Designing a nanobody against a gammaproteobacterial methyltransferase

Our target is a methyltransferase from Gammaproteobacteria.

Target sequence: MTSERNQQTVYQIVKKIPPGCVATYGQVADLSNAPGRARWIGYLLRQSPPEEKLPWHRVVNAKGRISFPEGSEKHAMQRRLLEEEGVVFTRGVIDLKQFQWTFSLPDWLFAPPPE

Starting nanobody, numbered sequentially along the chain: QVQLQESGGGLVQAGGSLRLSCAASGSDTILLVMGWYRQAPGKEREFVAGIIAFIFTNYADSVKGRFTISRDNDTVYLQMNSLKPEDTAVYYCAASDRAGRPPSGGEVYWGQGTQVTVSS

Computed backbone of the complex, before any changes:
Amino acid sequence: MTSERNQQTVYQIVKKIPPGCVATYGQVADLSNAPGRARWIGYLLRQSPPEEKLPWHRVVNAKGRISFPEGSEKHAMQRRLLEEEGVVFTRGVIDLKQFQWTFSLPDWLFAPPPE
Amino acid sequence: QVQLQESGGGLVQAGGSLRLSCAASGSDTILLVMGWYRQAPGKEREFVAGIIAFIFTNYADSVKGRFTISRDNDTVYLQMNSLKPEDTAVYYCAASDRAGRPPSGGEVYWGQGTQVTVSS
Repeated sequence: MTSERNQQTVYQIVKKIPPGCVATYGQVADLSNAPGRARWIGYLLRQSPPEEKLPWHRVVNAKGRISFPEGSEKHAMQRRLLEEEGVVFTRGVIDLKQFQWTFSLPDWLFAPPPE
Repeated sequence: QVQLQESGGGLVQAGGSLRLSCAASGSDTILLVMGWYRQAPGKEREFVAGIIAFIFTNYADSVKGRFTISRDNDTVYLQMNSLKPEDTAVYYCAASDRAGRPPSGGEVYWGQGTQVTVSS
């Protein structure tokens, strides 16, 4: 079923976000073949079972901000986890030009074929 | 243990079309990056097309406008239109579970290749 497969794809994509990088909810939606469904990504991450151990903390909104209310325990936890990975906040904002997960094709895609 | 299997190669006349497929098996997670390379006799292997996830595509200049890469889960396709004799090569599928430079780089898997021959 498309919706169950889409949920598992979201989990797998989020698990691919490198430590020290962030992705936006819209970016995760696009990568998960669910364009336009950023709010659904947010829902899935908040409802994920603890045993999935998703690095949900690496997903932020399009402004580079944590979506949980400032002052909440979840906000503080997400900020701490990101800072432990080297992500920097300036006035509550992450510079996405520096920290957003990049999607240009990397040089390793051009590695020589096996002999 | 990830394995890649290409299919769809063959002999075609110039101006014709072929569609290559590459099915991945043995991966527990989505293969984030998939792509196609080719090697003609006596030449270096060259990049043809790549796709990250489902949306970010890139093409070698020599095939832009003629070839289209697409993907359904862990099967990647290469639609090759307006084929030229210069497109004759063994086409290799490649995939990885990661995108980006080390340390985030992952293992790269390669198929065995499929022959495409374009006759004049």

All structures and binding effects here are inferred by computation, not measured.

We begin with Leu32Ile+Asp97Thr+Arg101Pro, which is predicted to be damaging relative to the starting nanobody. That design remains our template, the best so far, on which each mutant is built and judged. In it, Leu32 of CDR1 rests on target Trp101, while in CDR3 Asp97 makes a backbone hydrogen bond to target Lys16 and Arg101 pairs with target Asp107. Proline cannot keep that salt bridge, but the mutant has no reliable pose to tell us which edit matters.

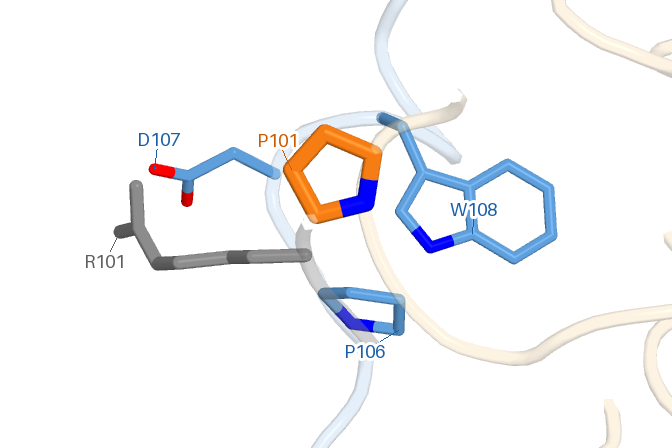
Arg101Pro, laid onto the template's pose, with the old side chain gray, the new one orange and target Pro106, Asp107 and Trp108 blue. Dashes in these pictures mark polar contacts in a single prediction; a bond that most other predictions lack is treated as absent in the text.

Now take Val33Ile+Ala53Pro+Arg98Phe. Computed binding stays about level, so we keep the template. The pose shifts, and the longer Ile33 reaches target Leu105 as well as Trp108. In CDR2, however, positions 53 and 56 both leave target Leu31, so gains and losses may cancel.

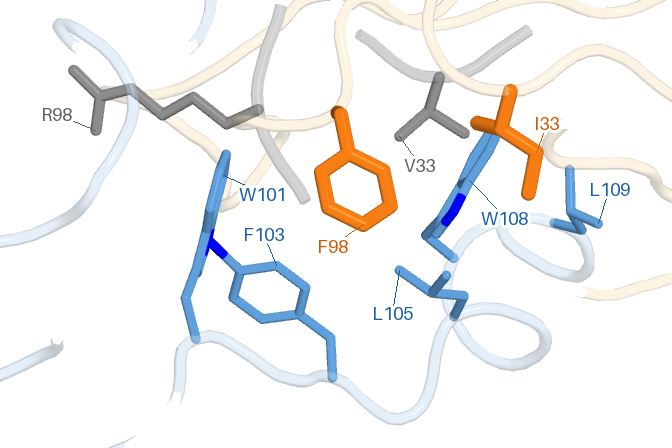
Val33Ile+Arg98Phe with target Phe103, Leu105 and Trp108.

Ile30Tyr+Arg98Leu+Gly100Met is predicted to be tolerated, without displacing the template. The tyrosine spreads along the target helix from Thr9 to Lys16, and Leu98 settles against target Trp108. Perhaps offsetting this, hydrogen bonds disappear from binder positions 29, 30 and 100.

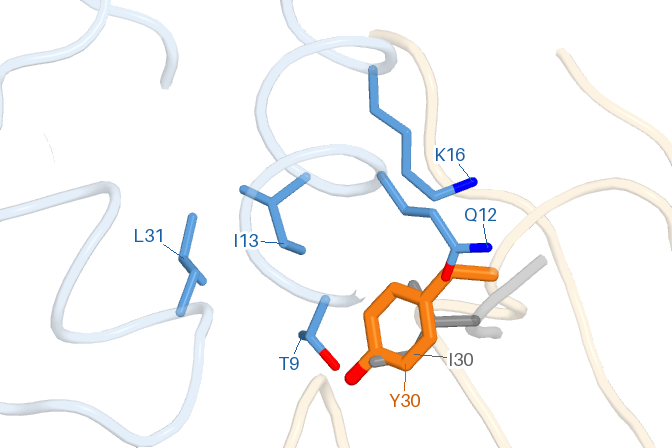
Ile30Tyr beside target Thr9, Gln12, Ile13 and Lys16.

With Leu32Phe+Val33Asn+Asp97Trp, computed binding goes down. In the template, Leu32 and Val33 lie against target Trp101 and Trp108, respectively. A polar asparagine may suit that greasy surface poorly, or tryptophan may crowd position 97, but without a dependable pose we cannot separate the edits.

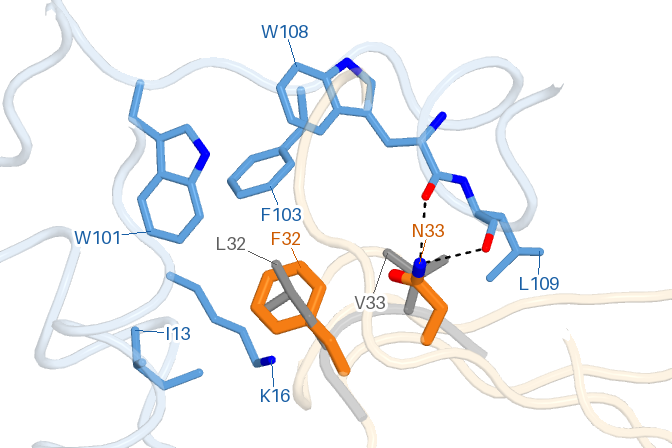
Leu32Phe+Val33Asn with target Trp101, Phe103 and Trp108.

What about Phe56Lys+Ser96Trp+Arg98Trp? Computed binding hardly moves, and the template stays. Lysine gives up the contact between the binder's Phe56 and target Leu31, while Trp96 finds target Trp108 and Trp98 finds no lasting partner. New packing in CDR3 may compensate for the loss in CDR2.

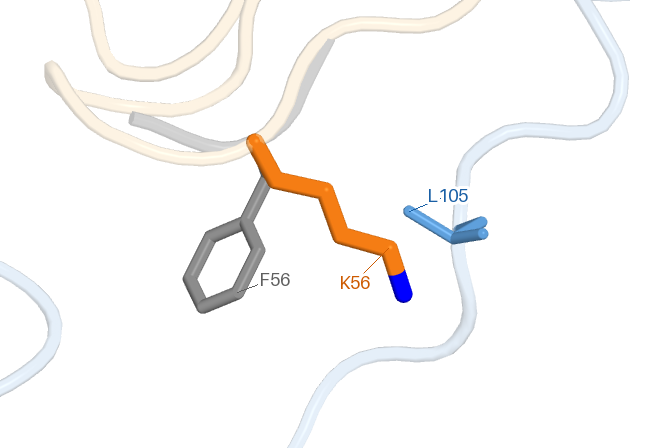
Phe56Lys near target Leu105, with the old binder laid onto the new pose.

Ala53Asn+Ser96Arg is predicted to be severely damaging, and no trustworthy pose emerges. The template's small Ala53 sits against target Leu31, whereas Ser96 has no stable contact. Both replacements are larger and strongly polar, and could be costly to bury against a hydrophobic surface.

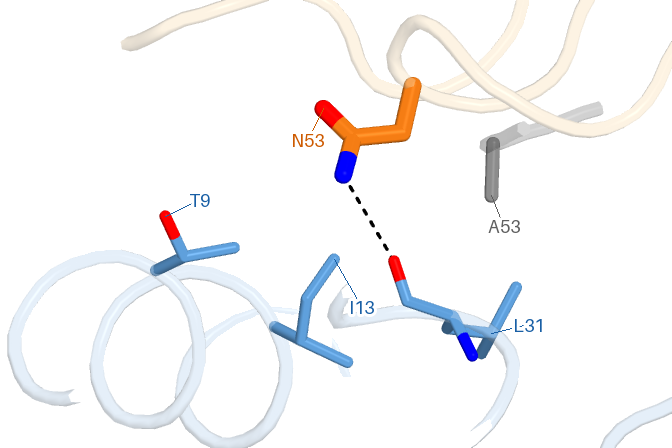
Ala53Asn among target Thr9, Ile13 and Leu31.

Ile30Tyr+Gly100Met, this time without the edit at 98, leaves computed binding about unchanged. Tyr30 again lies along the target helix, but its backbone bond to target Gln12 is gone, and Met100 holds on to nothing steadily. The ring's broader contact brings no net gain in this pairing, so neither edit is kept.

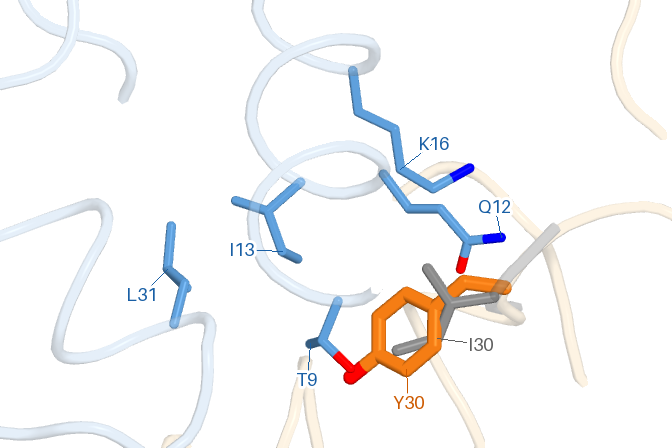
Ile30Tyr with target Gln12, Ile13 and Lys16.

Next comes Phe56Tyr+Arg101Lys+Ser104Phe, and computed binding goes up. Tyr56 preserves the aromatic contact with target Leu31. In CDR3, Phe104 lands on target Pro18 and Pro19, where serine had no steady partner. Aromatic faces suit proline rings, which might outweigh losing the salt bridge from binder position 101 to target Asp107, though no edit is tested alone. All three enter the template.

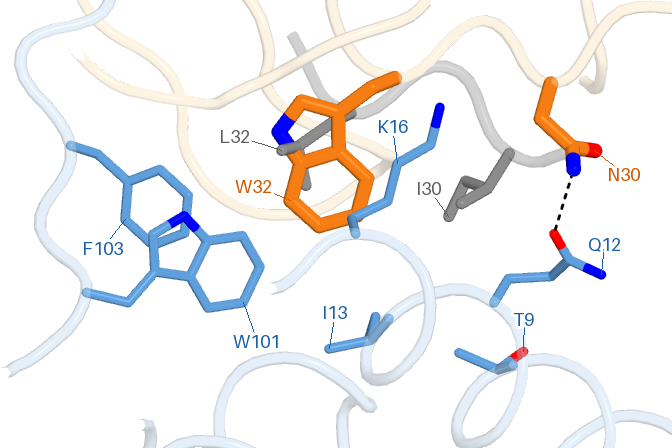
Leu32Trp+Ile30Asn with target Gln12, Lys16 and Trp101.

Before building on that mutant, consider the one tried just ahead of it, Ile30Asn+Leu32Trp+Ala53Tyr, which is predicted to be very damaging relative to the starting nanobody. The original residues lean on target Gln12, Trp101 and Leu31, respectively. Two bulky rings may overfill the interface while asparagine removes hydrophobic surface, although the mutant cannot be placed with confidence. We continue from the template carrying Tyr56, Lys101 and Phe104.

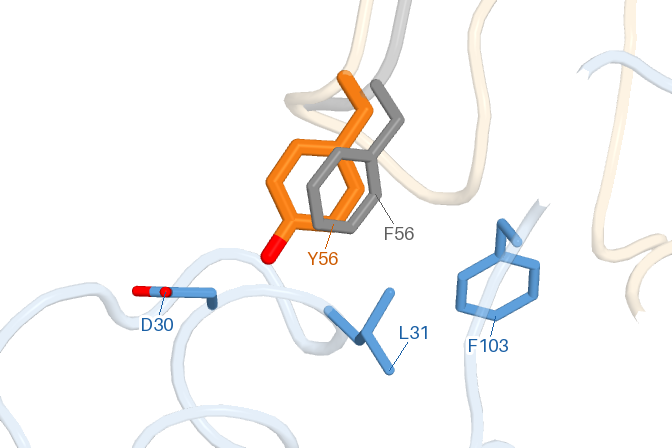
Phe56Tyr beside target Asp30, Leu31 and Phe103.

On that template, Thr29Leu+Ala53Val sends computed binding down. Val53 adds a contact with target Ile13, but Leu29 can only rest against target Lys16, to which threonine made a hydrogen bond. The binder's Ile30 loses its backbone bond to the same lysine. The extra hydrophobic contact apparently fails to repay these losses.

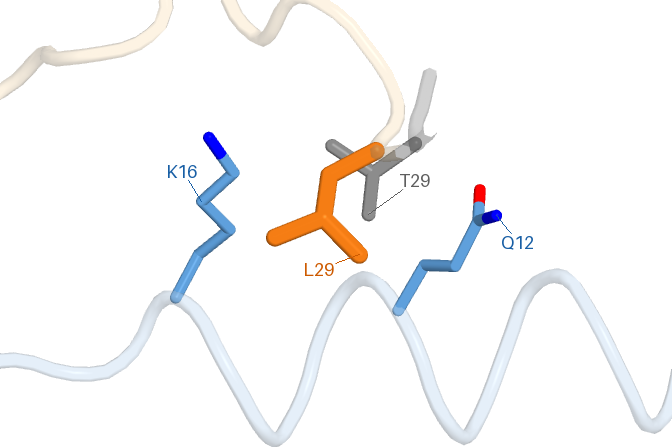
Thr29Leu with target Gln12 and Lys16.

Tyr56Thr+Ala99Lys is predicted to be damaging. The short Thr56 no longer reaches target Leu31, and position 99 trades target Phe103 for target Lys16. Losing the ring and bringing two positive charges together are both plausible costs.

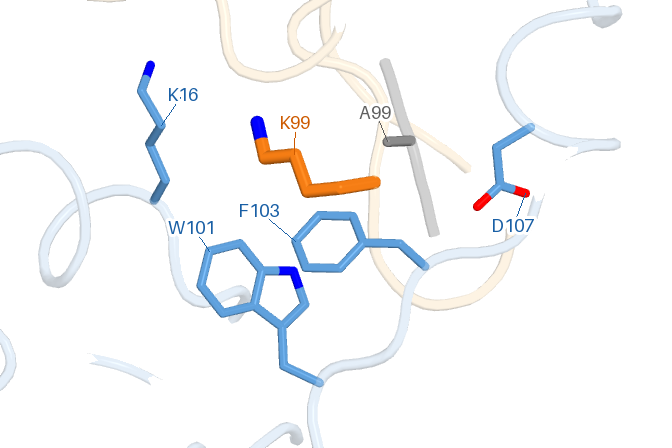
Ala99Lys near target Lys16, Trp101 and Phe103.

For Asp28Leu+Leu32Gln+Gly100Ala, computed binding goes down sharply. The template's Asp28 and Gly100 only graze the target, but Leu32 nestles among target Lys16, Trp101 and Phe103. A polar amide in that largely aromatic pocket is a natural suspect, though we have no reliable pose to check.

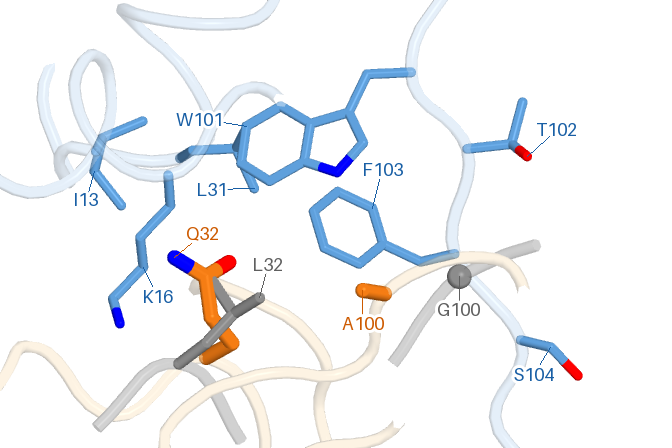
Leu32Gln+Gly100Ala with target Lys16, Trp101, Thr102 and Phe103.

The mutant Ile52Met+Asp97Asn+Val108Asn is predicted to be highly damaging, and its placement is uncertain. In the template, Ile52 meets target Phe103 and Val108 meets target Trp108. Branched hydrophobic side chains may fit those rings better than flexible methionine or polar asparagine. Position 97 also loses its negative charge near target Lys16.

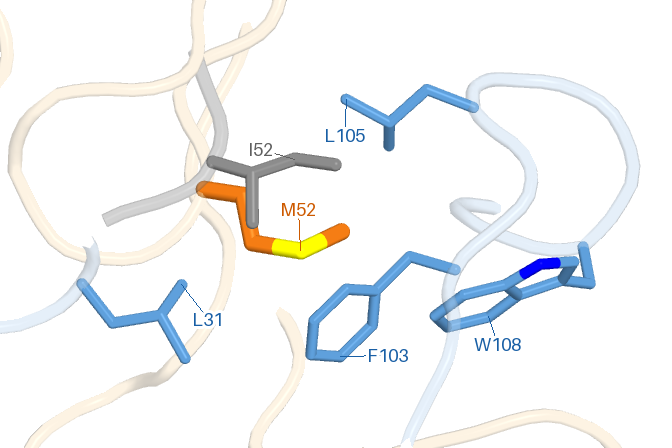
Ile52Met among target Leu31, Phe103, Leu105 and Trp108.

Try Ile55Val+Tyr56Asn+Ala99Leu, and computed binding goes down. Val55 skims target Asp30 as isoleucine did, and Leu99 adds target Pro106. But Asn56 leaves target Leu31, CDR1 loses its hydrogen bonds to target Lys16, and the binder's Phe104 slips off target Pro18. Those losses seem to outweigh the new packing.

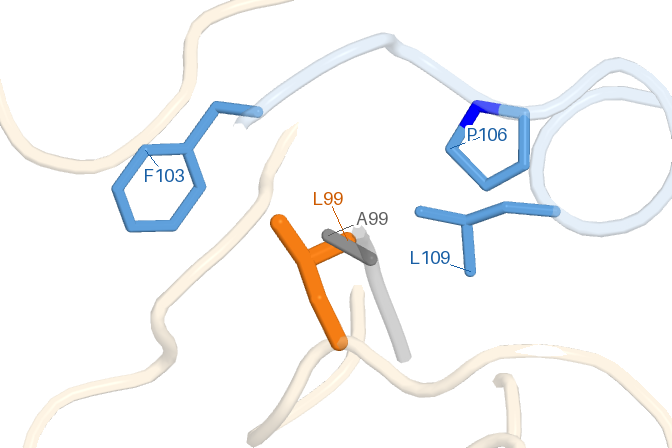
Ala99Leu with target Phe103, Pro106 and Leu109.

Gly50Leu+Ile55Ala+Pro103Ser is predicted to be strongly advantageous. In CDR2, Leu50 puts a hydrophobic side chain on target Leu105 where glycine offered none. The smaller Ala55 fits against target Asp30 and Leu31, and neighbouring Phe54 gains a backbone-to-backbone hydrogen bond with that leucine. The binder's Ser103, like the proline it replaces, has no steady contact. Filling one gap and trimming bulk nearby may seat the loop more closely, and this mutant becomes the template.

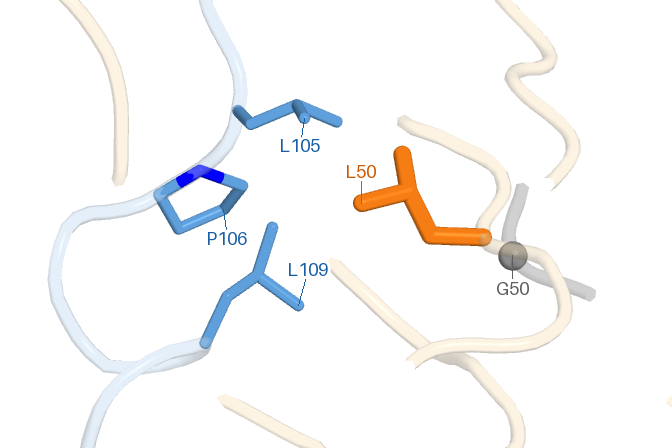
Gly50Leu beside target Leu105, Pro106 and Leu109.

With Phe54Leu+Gly100Asn, computed binding goes down. Leu54 keeps the backbone bond and the contacts with target Thr9 and Asn33, and Asn100 merely brushes the surface. The binder's Asp97 swaps its backbone bond to target Lys16 for a salt bridge, while links to target Arg5 and Asp30 vanish. These mixed changes do not clearly explain the result.

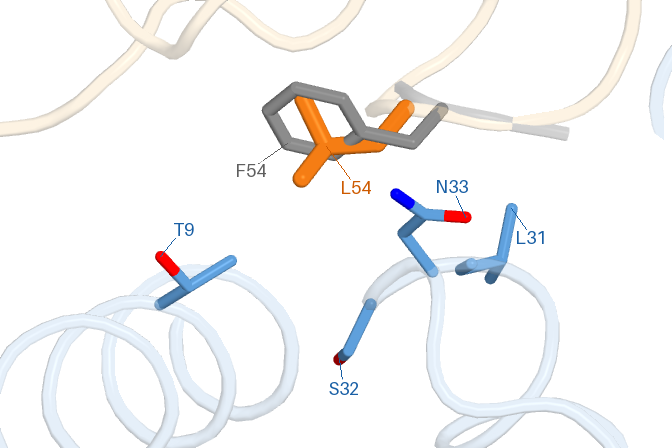
Phe54Leu with target Thr9, Leu31, Ser32 and Asn33.

And Thr29Glu+Leu32Phe? It is predicted to be advantageous, and both edits join the template. Where Leu32 touched target Trp101, Phe32 now lies among target Ile13, Lys16, Trp101, Phe103 and Trp108. Glu29 rests on target Gln12, giving up threonine's hydrogen bond to target Lys16. The pose shifts, bringing the binder's Val33 and Tyr37 onto target Phe110. Better filling of the aromatic pocket is a likely explanation, though the edits come as a pair. Recall that Leu32Phe appeared in a damaging mutant earlier, with different companions and a different template.

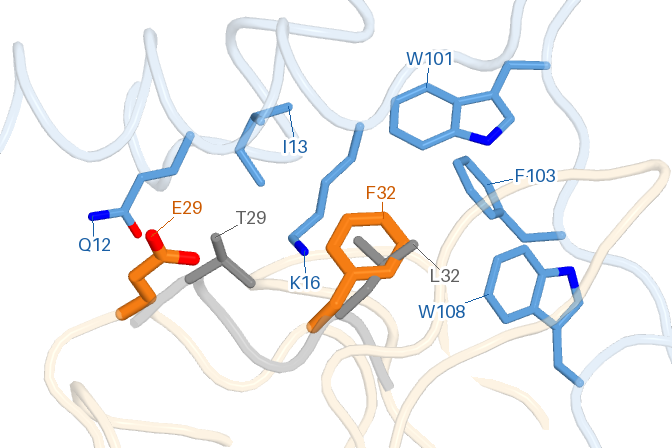
Thr29Glu+Leu32Phe with target Gln12, Ile13, Lys16, Trp101, Phe103 and Trp108.

Phe32Tyr+Ser96Pro+Phe104Leu takes computed binding far down. The pose moves, Tyr32 loses target Phe103 and Trp108, and Pro96 meets target Trp108 and Leu109 instead of Phe110. The binder's Val33 loses its aromatic partners too, while position 104 has no stable contact either way. The pocket may resist a hydroxyl, or proline may distort the base of CDR3.

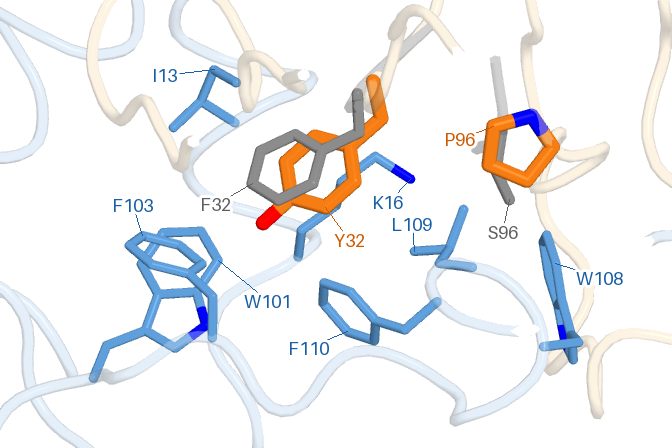
Phe32Tyr+Ser96Pro with target Trp101, Phe103, Trp108, Leu109 and Phe110.

Phe54Lys+Tyr56Trp+Asn58Leu is predicted to be severely damaging. Lys54 retains the backbone bond but loses the ring's packing against target Leu31 and Asn33, and Trp56 exchanges target Gln27 for Asp30. Leu58 touches more of the target, yet cannot make asparagine's hydrogen bond to the backbone of target Phe103. CDR1 also lets go of target Gln12, suggesting that the disturbance spreads beyond CDR2.

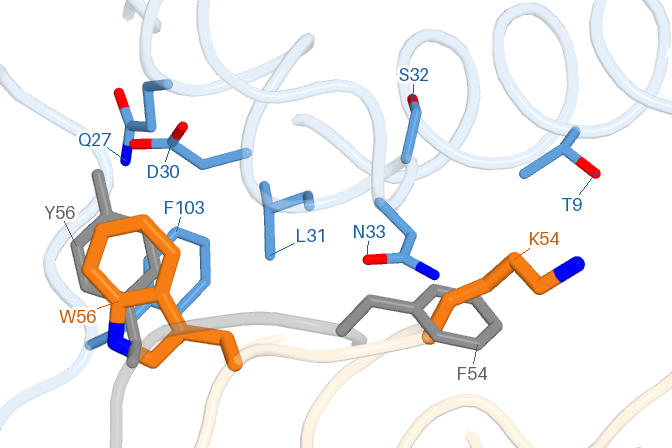
Phe54Lys+Tyr56Trp with target Thr9, Gln27, Asp30, Leu31 and Asn33.

The best design overall therefore carries Thr29Glu+Leu32Phe+Gly50Leu+Ile55Ala+Phe56Tyr+Arg101Lys+Pro103Ser+Ser104Phe, and its computed binding is far above that of the start.

Final nanobody: QVQLQESGGGLVQAGGSLRLSCAASGSDEILFVMGWYRQAPGKEREFVALIIAFAYTNYADSVKGRFTISRDNDTVYLQMNSLKPEDTAVYYCAASDRAGKPSFGGEVYWGQGTQVTVSS

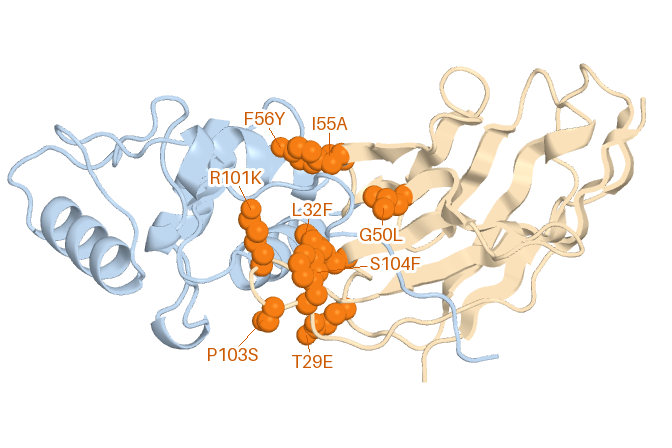
The final complex, with the target pale blue, the binder pale orange and side chains that differ from the start as orange spheres.

So what does this target want? The predictions favor hydrophobic cover for its Trp101, Phe103, Trp108 and Phe110. The binder supplies that with phenylalanine at 32 and aliphatic side chains at 33, 50, 52 and 108, backed by framework Tyr37, Phe47 and Trp110. Around target Leu31, the favored CDR2 has small residues at 53 and 55 and aromatic rings at 54 and 56. Hydrogen bonds complete the modelled fit, linking binder positions 30, 37, 54, 58 and 97 to target Gln12, Phe110, Leu31, Phe103 and Lys16, respectively. The starting salt bridge to target Asp107 appears dispensable.

The predictions disfavor mutants that put polar side chains at binder positions 32, 33 or 108, enlarge 32 beyond phenylalanine, place asparagine, valine or tyrosine at 53, remove the ring at 54 or replace Asp97. Each of those edits comes with others, so treat them as risks to avoid, with their individual effects still unknown.